# Fitting a helical minibinder to a cell wall hydrolase

A surface that mixes exposed nonpolar side chains with polar and acidic ones poses a chemical problem. A binder must cover the oily patches while replacing the hydrogen bonds to water that it takes from their neighbours. The site considered here, on a cell wall hydrolase from Lachnospiraceae, is such a surface, built from both helices and loops.

Target sequence (possibly a single domain of the enzyme): MFLDELVKEEQENDPNISTAVAQERISETDSTNIWWLSCTLYHECRSLNDEAQIAVASVIMNRVKSDKFPNTIFEVLIQPGQYAFVNDEIIWGEPDERAIKNAEYVYWNGSQISENVLFQAEFLQGSGVWKQIDNQYFCYE

Starting binder, 72 residues long: QDKEFIGKIIKIVSIALKNIRYAKKEVKKAIKKTDDPETKKKLKKYYKRLDAMEEQALEALEKYEEKMKEAQ

Co-folded model of the target and the binder:
Amino acid sequence: MFLDELVKEEQENDPNISTAVAQERISETDSTNIWWLSCTLYHECRSLNDEAQIAVASVIMNRVKSDKFPNTIFEVLIQPGQYAFVNDEIIWGEPDERAIKNAEYVYWNGSQISENVLFQAEFLQGSGVWKQIDNQYFCYE
Amino acid sequence: QDKEFIGKIIKIVSIALKNIRYAKKEVKKAIKKTDDPETKKKLKKYYKRLDAMEEQALEALEKYEEKMKEAQ
Repeated sequence: MFLDELVKEEQENDPNISTAVAQERISETDSTNIWWLSCTLYHECRSLNDEAQIAVASVIMNRVKSDKFPNTIFEVLIQPGQYAFVNDEIIWGEPDERAIKNAEYVYWNGSQISENVLFQAEFLQGSGVWKQIDNQYFCYE
Repeated sequence: QDKEFIGKIIKIVSIALKNIRYAKKEVKKAIKKTDDPETKKKLKKYYKRLDAMEEQALEALEKYEEKMKEAQ
């Protein structure tokens, strides 16, 4: 989706704002979403390799697009029993540079795994394993 | 979604809001204490990010509180 289309949507949502203000809000939204994603990678899998971090972020993006989950990153992250990071760690510390780079990569390029892969855990879930990376199972719905 | 599920979400969002607001307060203190212009600039940018995170959490809280009313 191009910036011009996003600016139009933002101005439809708040018609009294200028194009410059709308563009700034879109940038802040992207920055905030990347930060949530970065914090999740740092909290959940800072010890895992890049492939695992990219897969974890990809599951989150798959969930955002799925009819079975809410359609914003923050709402996906607050689903009960899914991500514990909304406690102290997300607020107290900055994610490391690797988590930020991996989150940015997935955010801008989209999910790097099959969109049917909706589960990730240290145990099996769903209908079958797409892949095991390190100690994480990535599973189909 | 049932009332128990929605209630868990509201609790999680409420905790997130509390933590964000605490972080905003601490960052504001750090801005006042910092004389280095580059550090102050980074802290002001972080404060603005925390503002945006708070706004997202407040929007989510409002959404799920409305869903709770509908479930009752």

All structures and binding effects described here are computed, and none is measured.

The binder presents two helices. The first lies against target I78 and P80, while the second runs past target E28, T32, W35, W36, F74 and E75. In each round, one or more edits are made to the reference, the best design so far, and the variant is compared with it.

## Around target P80 and W36

Round 1 makes the edit F5->W in the first helix, and computed binding goes up. Both the old phenylalanine and the new tryptophan rest on target P80. Proline rings pair well with aromatic faces, and the broader indole may cover this one better. Elsewhere, binder R49 gains a hydrogen bond to target S31. The variant becomes the reference.

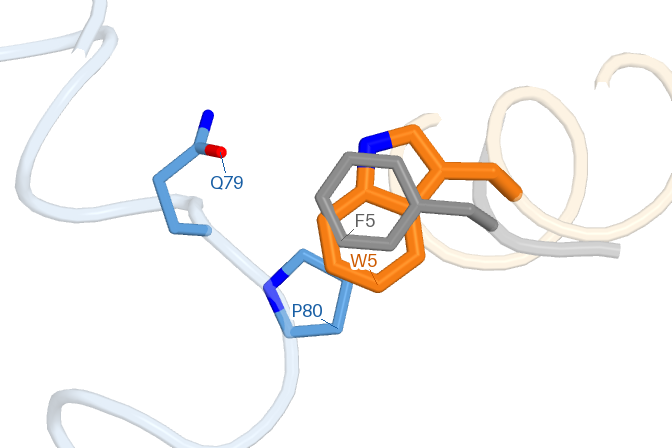
F5->W beside target Q79 and P80, with the old side chain in gray, the new one in orange and target residues in blue. Throughout, dashed lines are the polar contacts of just the one model drawn; a bond that most other predictions lack is treated as absent in the text.

In round 2, Q56->I in the second helix makes the modelled interface deteriorate sharply. Glutamine forms a hydrogen bond with target W36, whereas isoleucine offers only nonpolar contact with W36 and F74. Binder I20 reaches target I91, but binder I9 and V13 lose target I78, and binder I12 loses target N87. The polar link may help set the position of the whole binder. The reference keeps Q56.

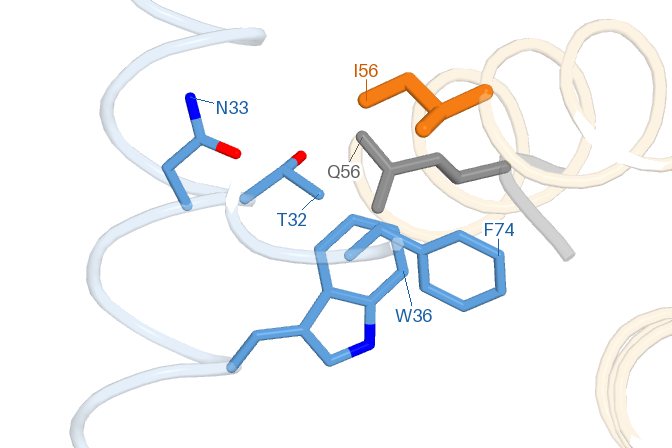
Q56->I with target T32, N33, W36 and F74.

Round 3 tries Q56->A, which also comes out far behind in the prediction and is dropped. Alanine cannot form the hydrogen bond to target W36, and the binder can no longer be placed reliably. Since a small side chain fares badly too, the bulk of isoleucine is unlikely to be the whole explanation for round 2.

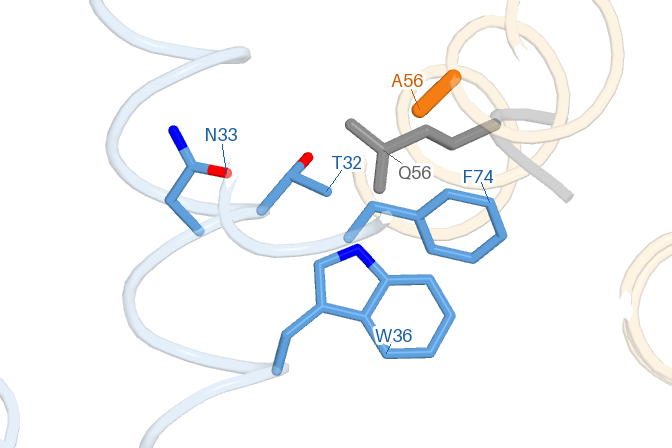
Q56->A with target T32, N33, W36 and F74.

With I12->Y in round 4, predicted binding is greatly reduced. In the reference, this first-helix isoleucine nestles among target I78, P80, V86 and N87. Tyrosine keeps P80 and N87 but loses the aliphatic I78 and V86, and binder I15 also parts from N87. A long, flat ring seems a poor match for this hollow, and I12 stays.

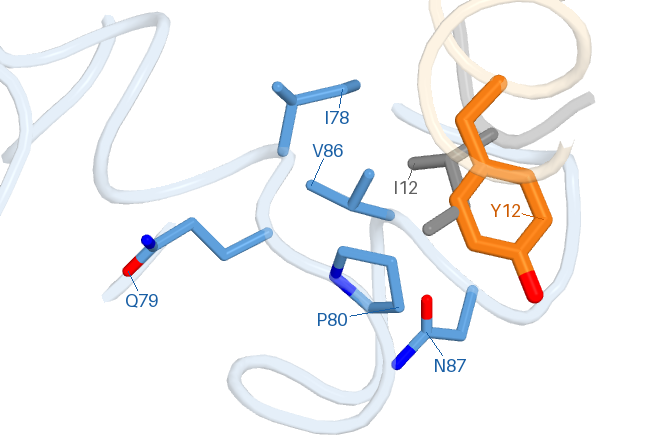
I12->Y amid target I78, Q79, P80, V86 and N87.

## From the target's E89 and W92 loop to I78

Round 5 introduces K18->Y in the first helix and leaves predicted binding essentially unchanged. The lysine forms a salt bridge with target E89, while tyrosine finds no lasting partner, and binder I15 loses target N87. An exposed ion pair competes with water, which may be why its loss matters so little. The edit is not carried forward.

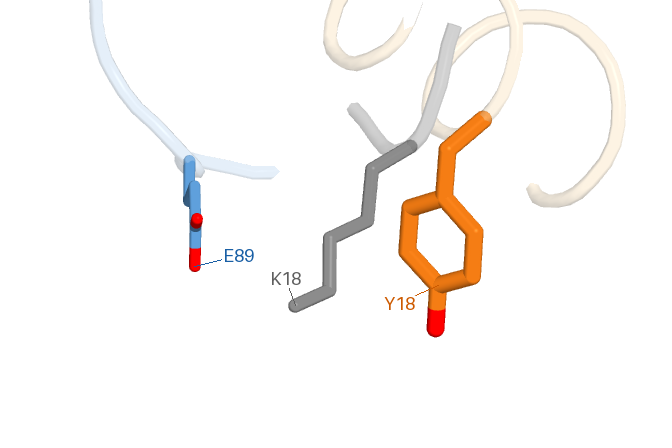
K18->Y near target E89.

Computed binding goes down with L50->P in round 6. The leucine touches target W92, and proline has no persistent contact with the target. Binder I15 loses target N87, and binder R49 loses its hydrogen bond to target S31. Proline lacks the backbone NH that a helix needs, so distortion of the second helix may add to the lost packing. L50 is retained.

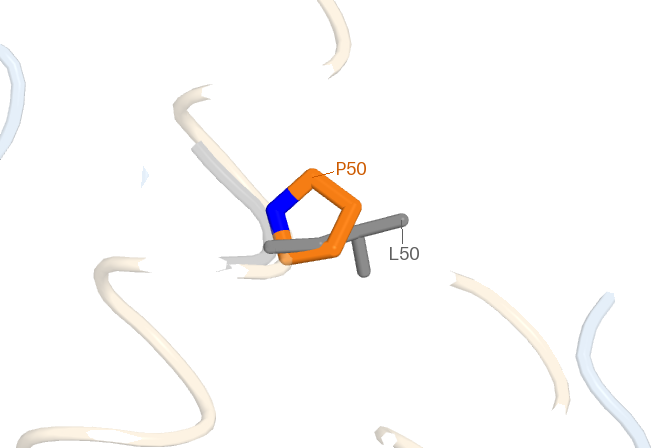
L50->P with the old binder laid onto the new pose, where no target residue is near enough to be drawn.

Round 7 tests I9->D, and the variant falls far behind in the prediction. Isoleucine at this first-helix position covers target I78 and P80; with aspartate, no dependable binding arrangement emerges. The likely cause is the cost of stripping water from a carboxylate next to side chains that cannot compensate its charge. The reference stands.

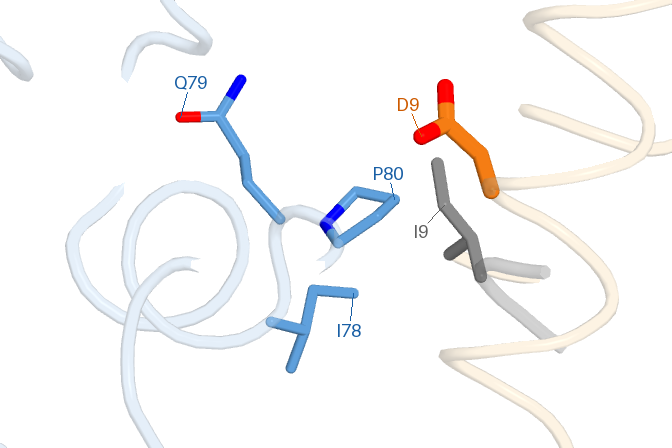
I9->D beside target I78, Q79 and P80.

## Along target W35, F74 and E75

Round 8 combines Y22->K, R49->L and A60->G, and the modelled interface deteriorates badly. In the first helix, K22 gives up the tyrosine's contact with target I91. In the second, L49 still touches target S31 and W35 but cannot hydrogen-bond to the serine as arginine does, and G60 only grazes target F74, which alanine lies against. Binder V13 gains contact with F74. Each edit weakens or removes an interaction, so none can be singled out, and all are discarded.

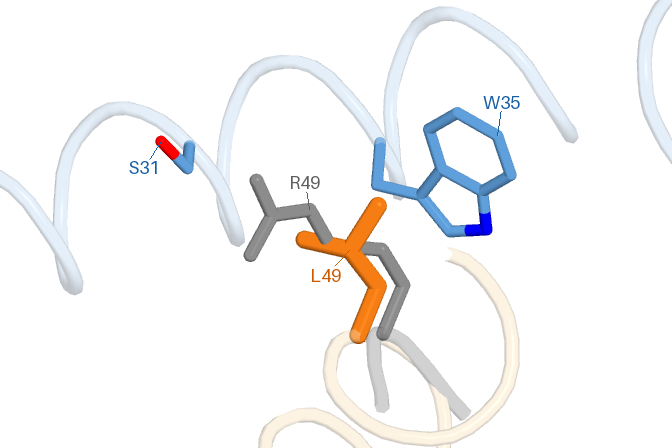
R49->L, one of this round's edits, with target S31 and W35.

In round 9, A23->Q, R49->K and A60->K together send computed binding far down. In the reference, A23 brushes target W92, R49 engages target S31 and W35, and A60 sits against target F74. The variant has no trustworthy placement, so its contacts cannot be read. A long, charged lysine against F74 is a plausible difficulty, but this round does not isolate it. None of the edits is kept.

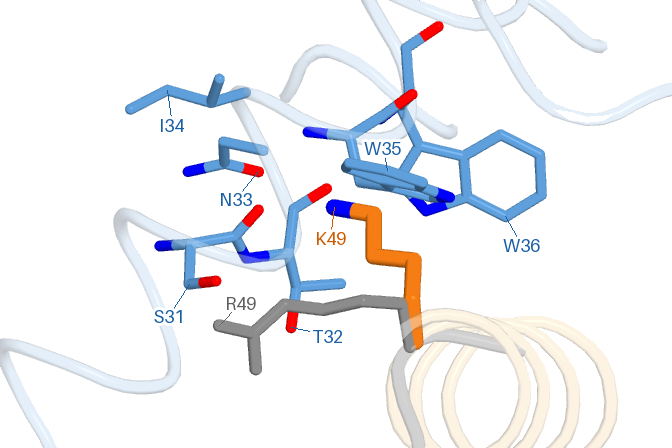
R49->K with target S31, T32, N33, I34, W35 and W36, the variant being laid onto the earlier design's pose.

Predicted binding is reduced by K63->D in round 10. This second-helix lysine forms a salt bridge with target E75, whereas the shorter, like-charged aspartate makes no stable contact. Both the lost attraction and some repulsion could contribute. Round 5 shows a salt bridge lost at little predicted cost, so such pairs have to be judged site by site. The reference keeps K63.

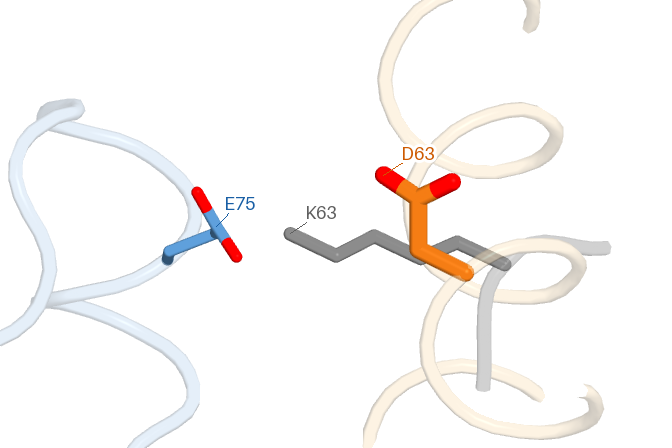
K63->D near target E75.

Round 11 makes the edit A57->M, which comes out about level in the prediction. Alanine touches target F74 from the second helix, and methionine keeps that contact while extending to target W36. There appears to be room for a flexible nonpolar chain, although its added contact may be offset by the freedom it loses. The reference is unchanged.

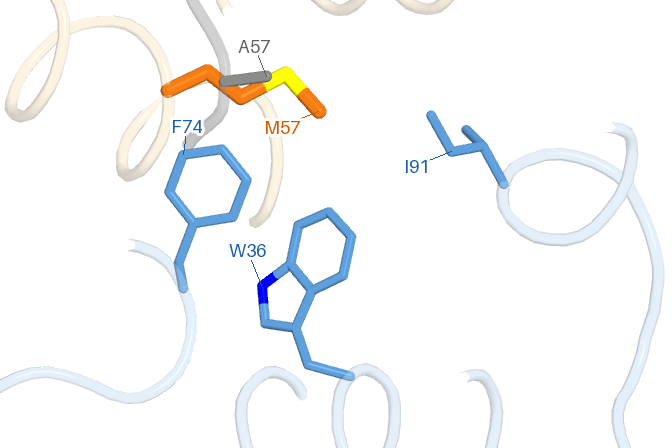
A57->M with target W36, F74 and I91.

Round 12 brings together I12->T, Y46->L and Q56->E, and predicted binding is much reduced. Threonine holds target I78 and V86 but loses P80 and N87. Y46 lies against target W35 and E94 and hydrogen-bonds to the backbone of target G93, while leucine merely skims W35. E56 preserves the hydrogen bond to target W36 and touches F74. The links from binder I15 to target N87 and from binder R49 to target S31 also disappear. Keeping the W36 bond is thus not enough in this combination, though the loss cannot be assigned to any one edit. The set is dropped.

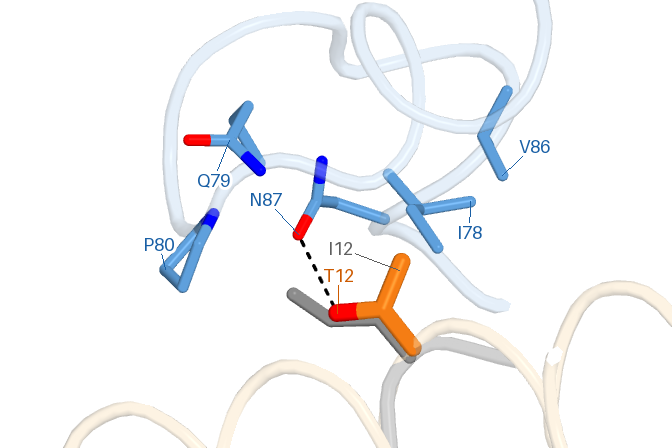
I12->T, one of this round's edits, amid target I78, Q79, P80, V86 and N87.

## Target T32, N87 and the surrounding surface

In round 13, A52->G in the second helix improves the modelled interface. Alanine lightly touches target E28 and T32, and glycine retains only the faint contact with T32. Binder Q56 gains a hydrogen bond to target N33, while binder R49 loses its bond to target S31. Glycine usually destabilizes a helix, but removing the methyl group may let this one settle where Q56 reaches another partner. This variant is the new reference.

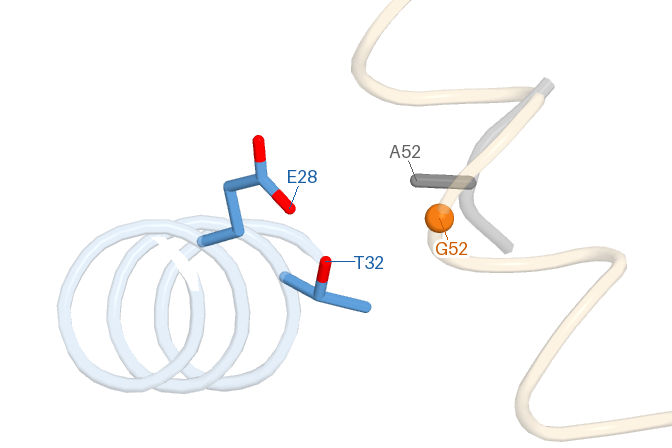
A52->G beside target E28 and T32.

Round 14 tries I15->H in the first helix, with no clear change in computed binding. Isoleucine touches target N87, and histidine forms no consistent contact. A nonpolar side chain against a polar amide probably contributes little to begin with. The edit is not adopted.

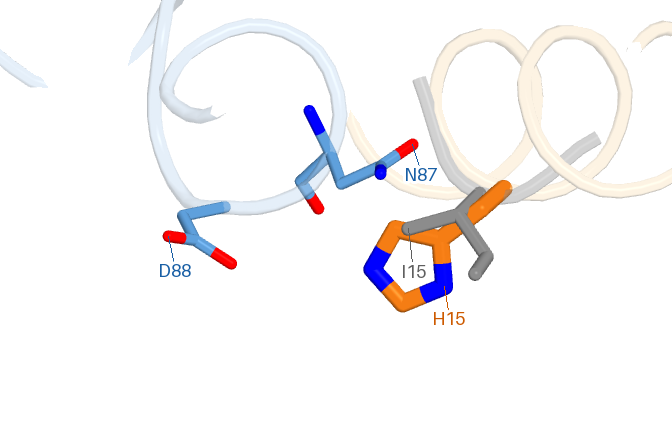
I15->H near target N87 and D88.

The combination of A23->M, A60->I and K63->L comes out behind in the prediction in round 15. M23, like the alanine, only brushes target W92. I60 keeps target F74 and adds E75, but L63 gives up the salt bridge and hardly reaches that glutamate. Binder Y64 also loses its packing against E75. Binder V13 gains target F74, and binder I15 trades target N87 for E89. Surrounding an acid with nonpolar groups while removing its counter-charge would fit round 10, although the edits are not separated here. The reference stays.

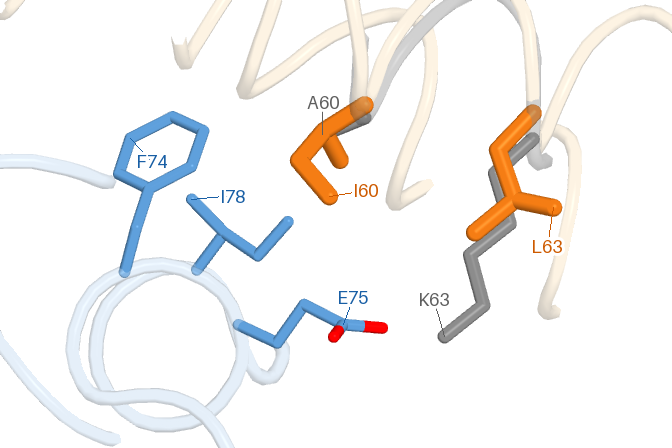
A60->I and K63->L with target F74, E75 and I78.

With A57->E in round 16, computed binding goes steeply down. Alanine's contact with target F74 gives way to a complex too uncertain to interpret. Because the similarly long methionine is tolerated here, charge is a likelier cause than size: a carboxylate would be poorly solvated against the aromatic ring. A57 remains.

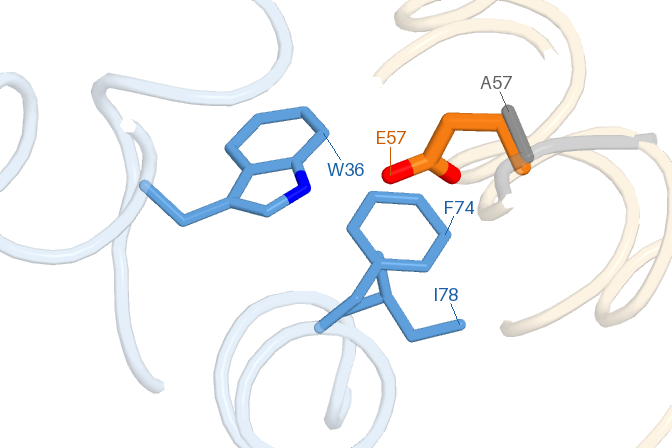
A57->E with target W36, F74 and I78, the variant being laid onto the earlier design's pose.

Round 17 joins I15->K, K42->R and R49->Q, and predicted binding is improved. K15 touches target N87, as isoleucine does. In the second helix, K42 has no regular partner, whereas arginine lies against target E94 and forms a salt bridge with it. Q49 preserves the contact with target W35 and restores the hydrogen bond to target S31. Either new polar link could help, but the gain belongs to the set, which becomes the reference.

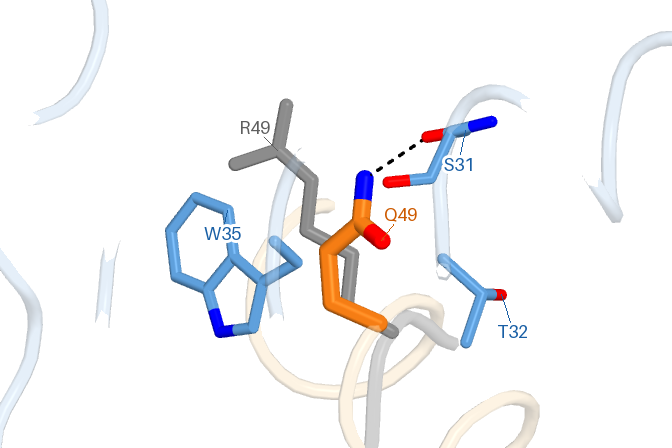
R49->Q, one of this round's edits, with target S31, T32 and W35.

## What the target asks of a binder

The best design overall carries F5->W, I15->K, K42->R, R49->Q and A52->G. It comes out far ahead of the start in the prediction, and its interface is modelled with confidence.

Final sequence: QDKEWIGKIIKIVSKALKNIRYAKKEVKKAIKKTDDPETKKRLKKYYKQLDGMEEQALEALEKYEEKMKEAQ

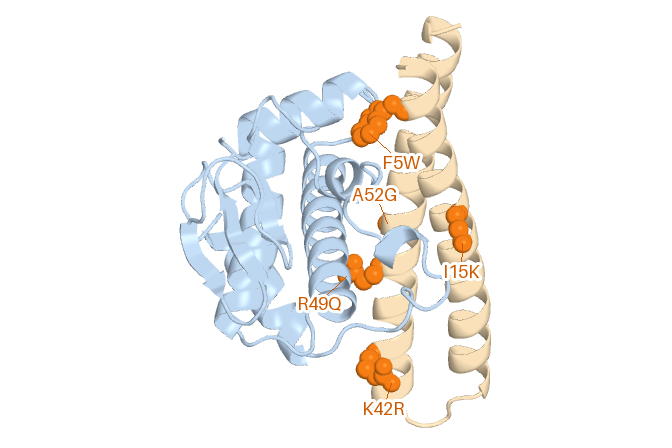
The whole final complex, with the target in pale blue, the binder in pale orange and side chains that differ from the start as orange spheres.

On the first helix, the predictions favor nonpolar cover for target I78 and P80: tryptophan at binder position 5 and isoleucine at 9 and 12, with V13 alongside. Binder positions 15 and 18 appear more forgiving.

On the second helix, they favor glutamine at 56 to hydrogen-bond with target W36 and N33, glycine at 52 near target T32, and lysine at 63 opposite target E75. Target F74 suits a nonpolar neighbour, either alanine or methionine at 57. Alanine at 60 and tyrosine at 46 persist, though they are changed only in combinations, and M53 lies against target W35, W36 and W92 without being tested. R42 and Q49, facing target E94 and S31, are supported only as a set with K15.

The predictions disfavor acids at binder positions 9, 57 and 63, tyrosine at 12, proline at 50, and nonpolar replacements for Q56. Overall, they favor well-fitted hydrocarbon against the target's oily patches, with its hydrogen-bonding groups and the charge of E75 given suitable partners.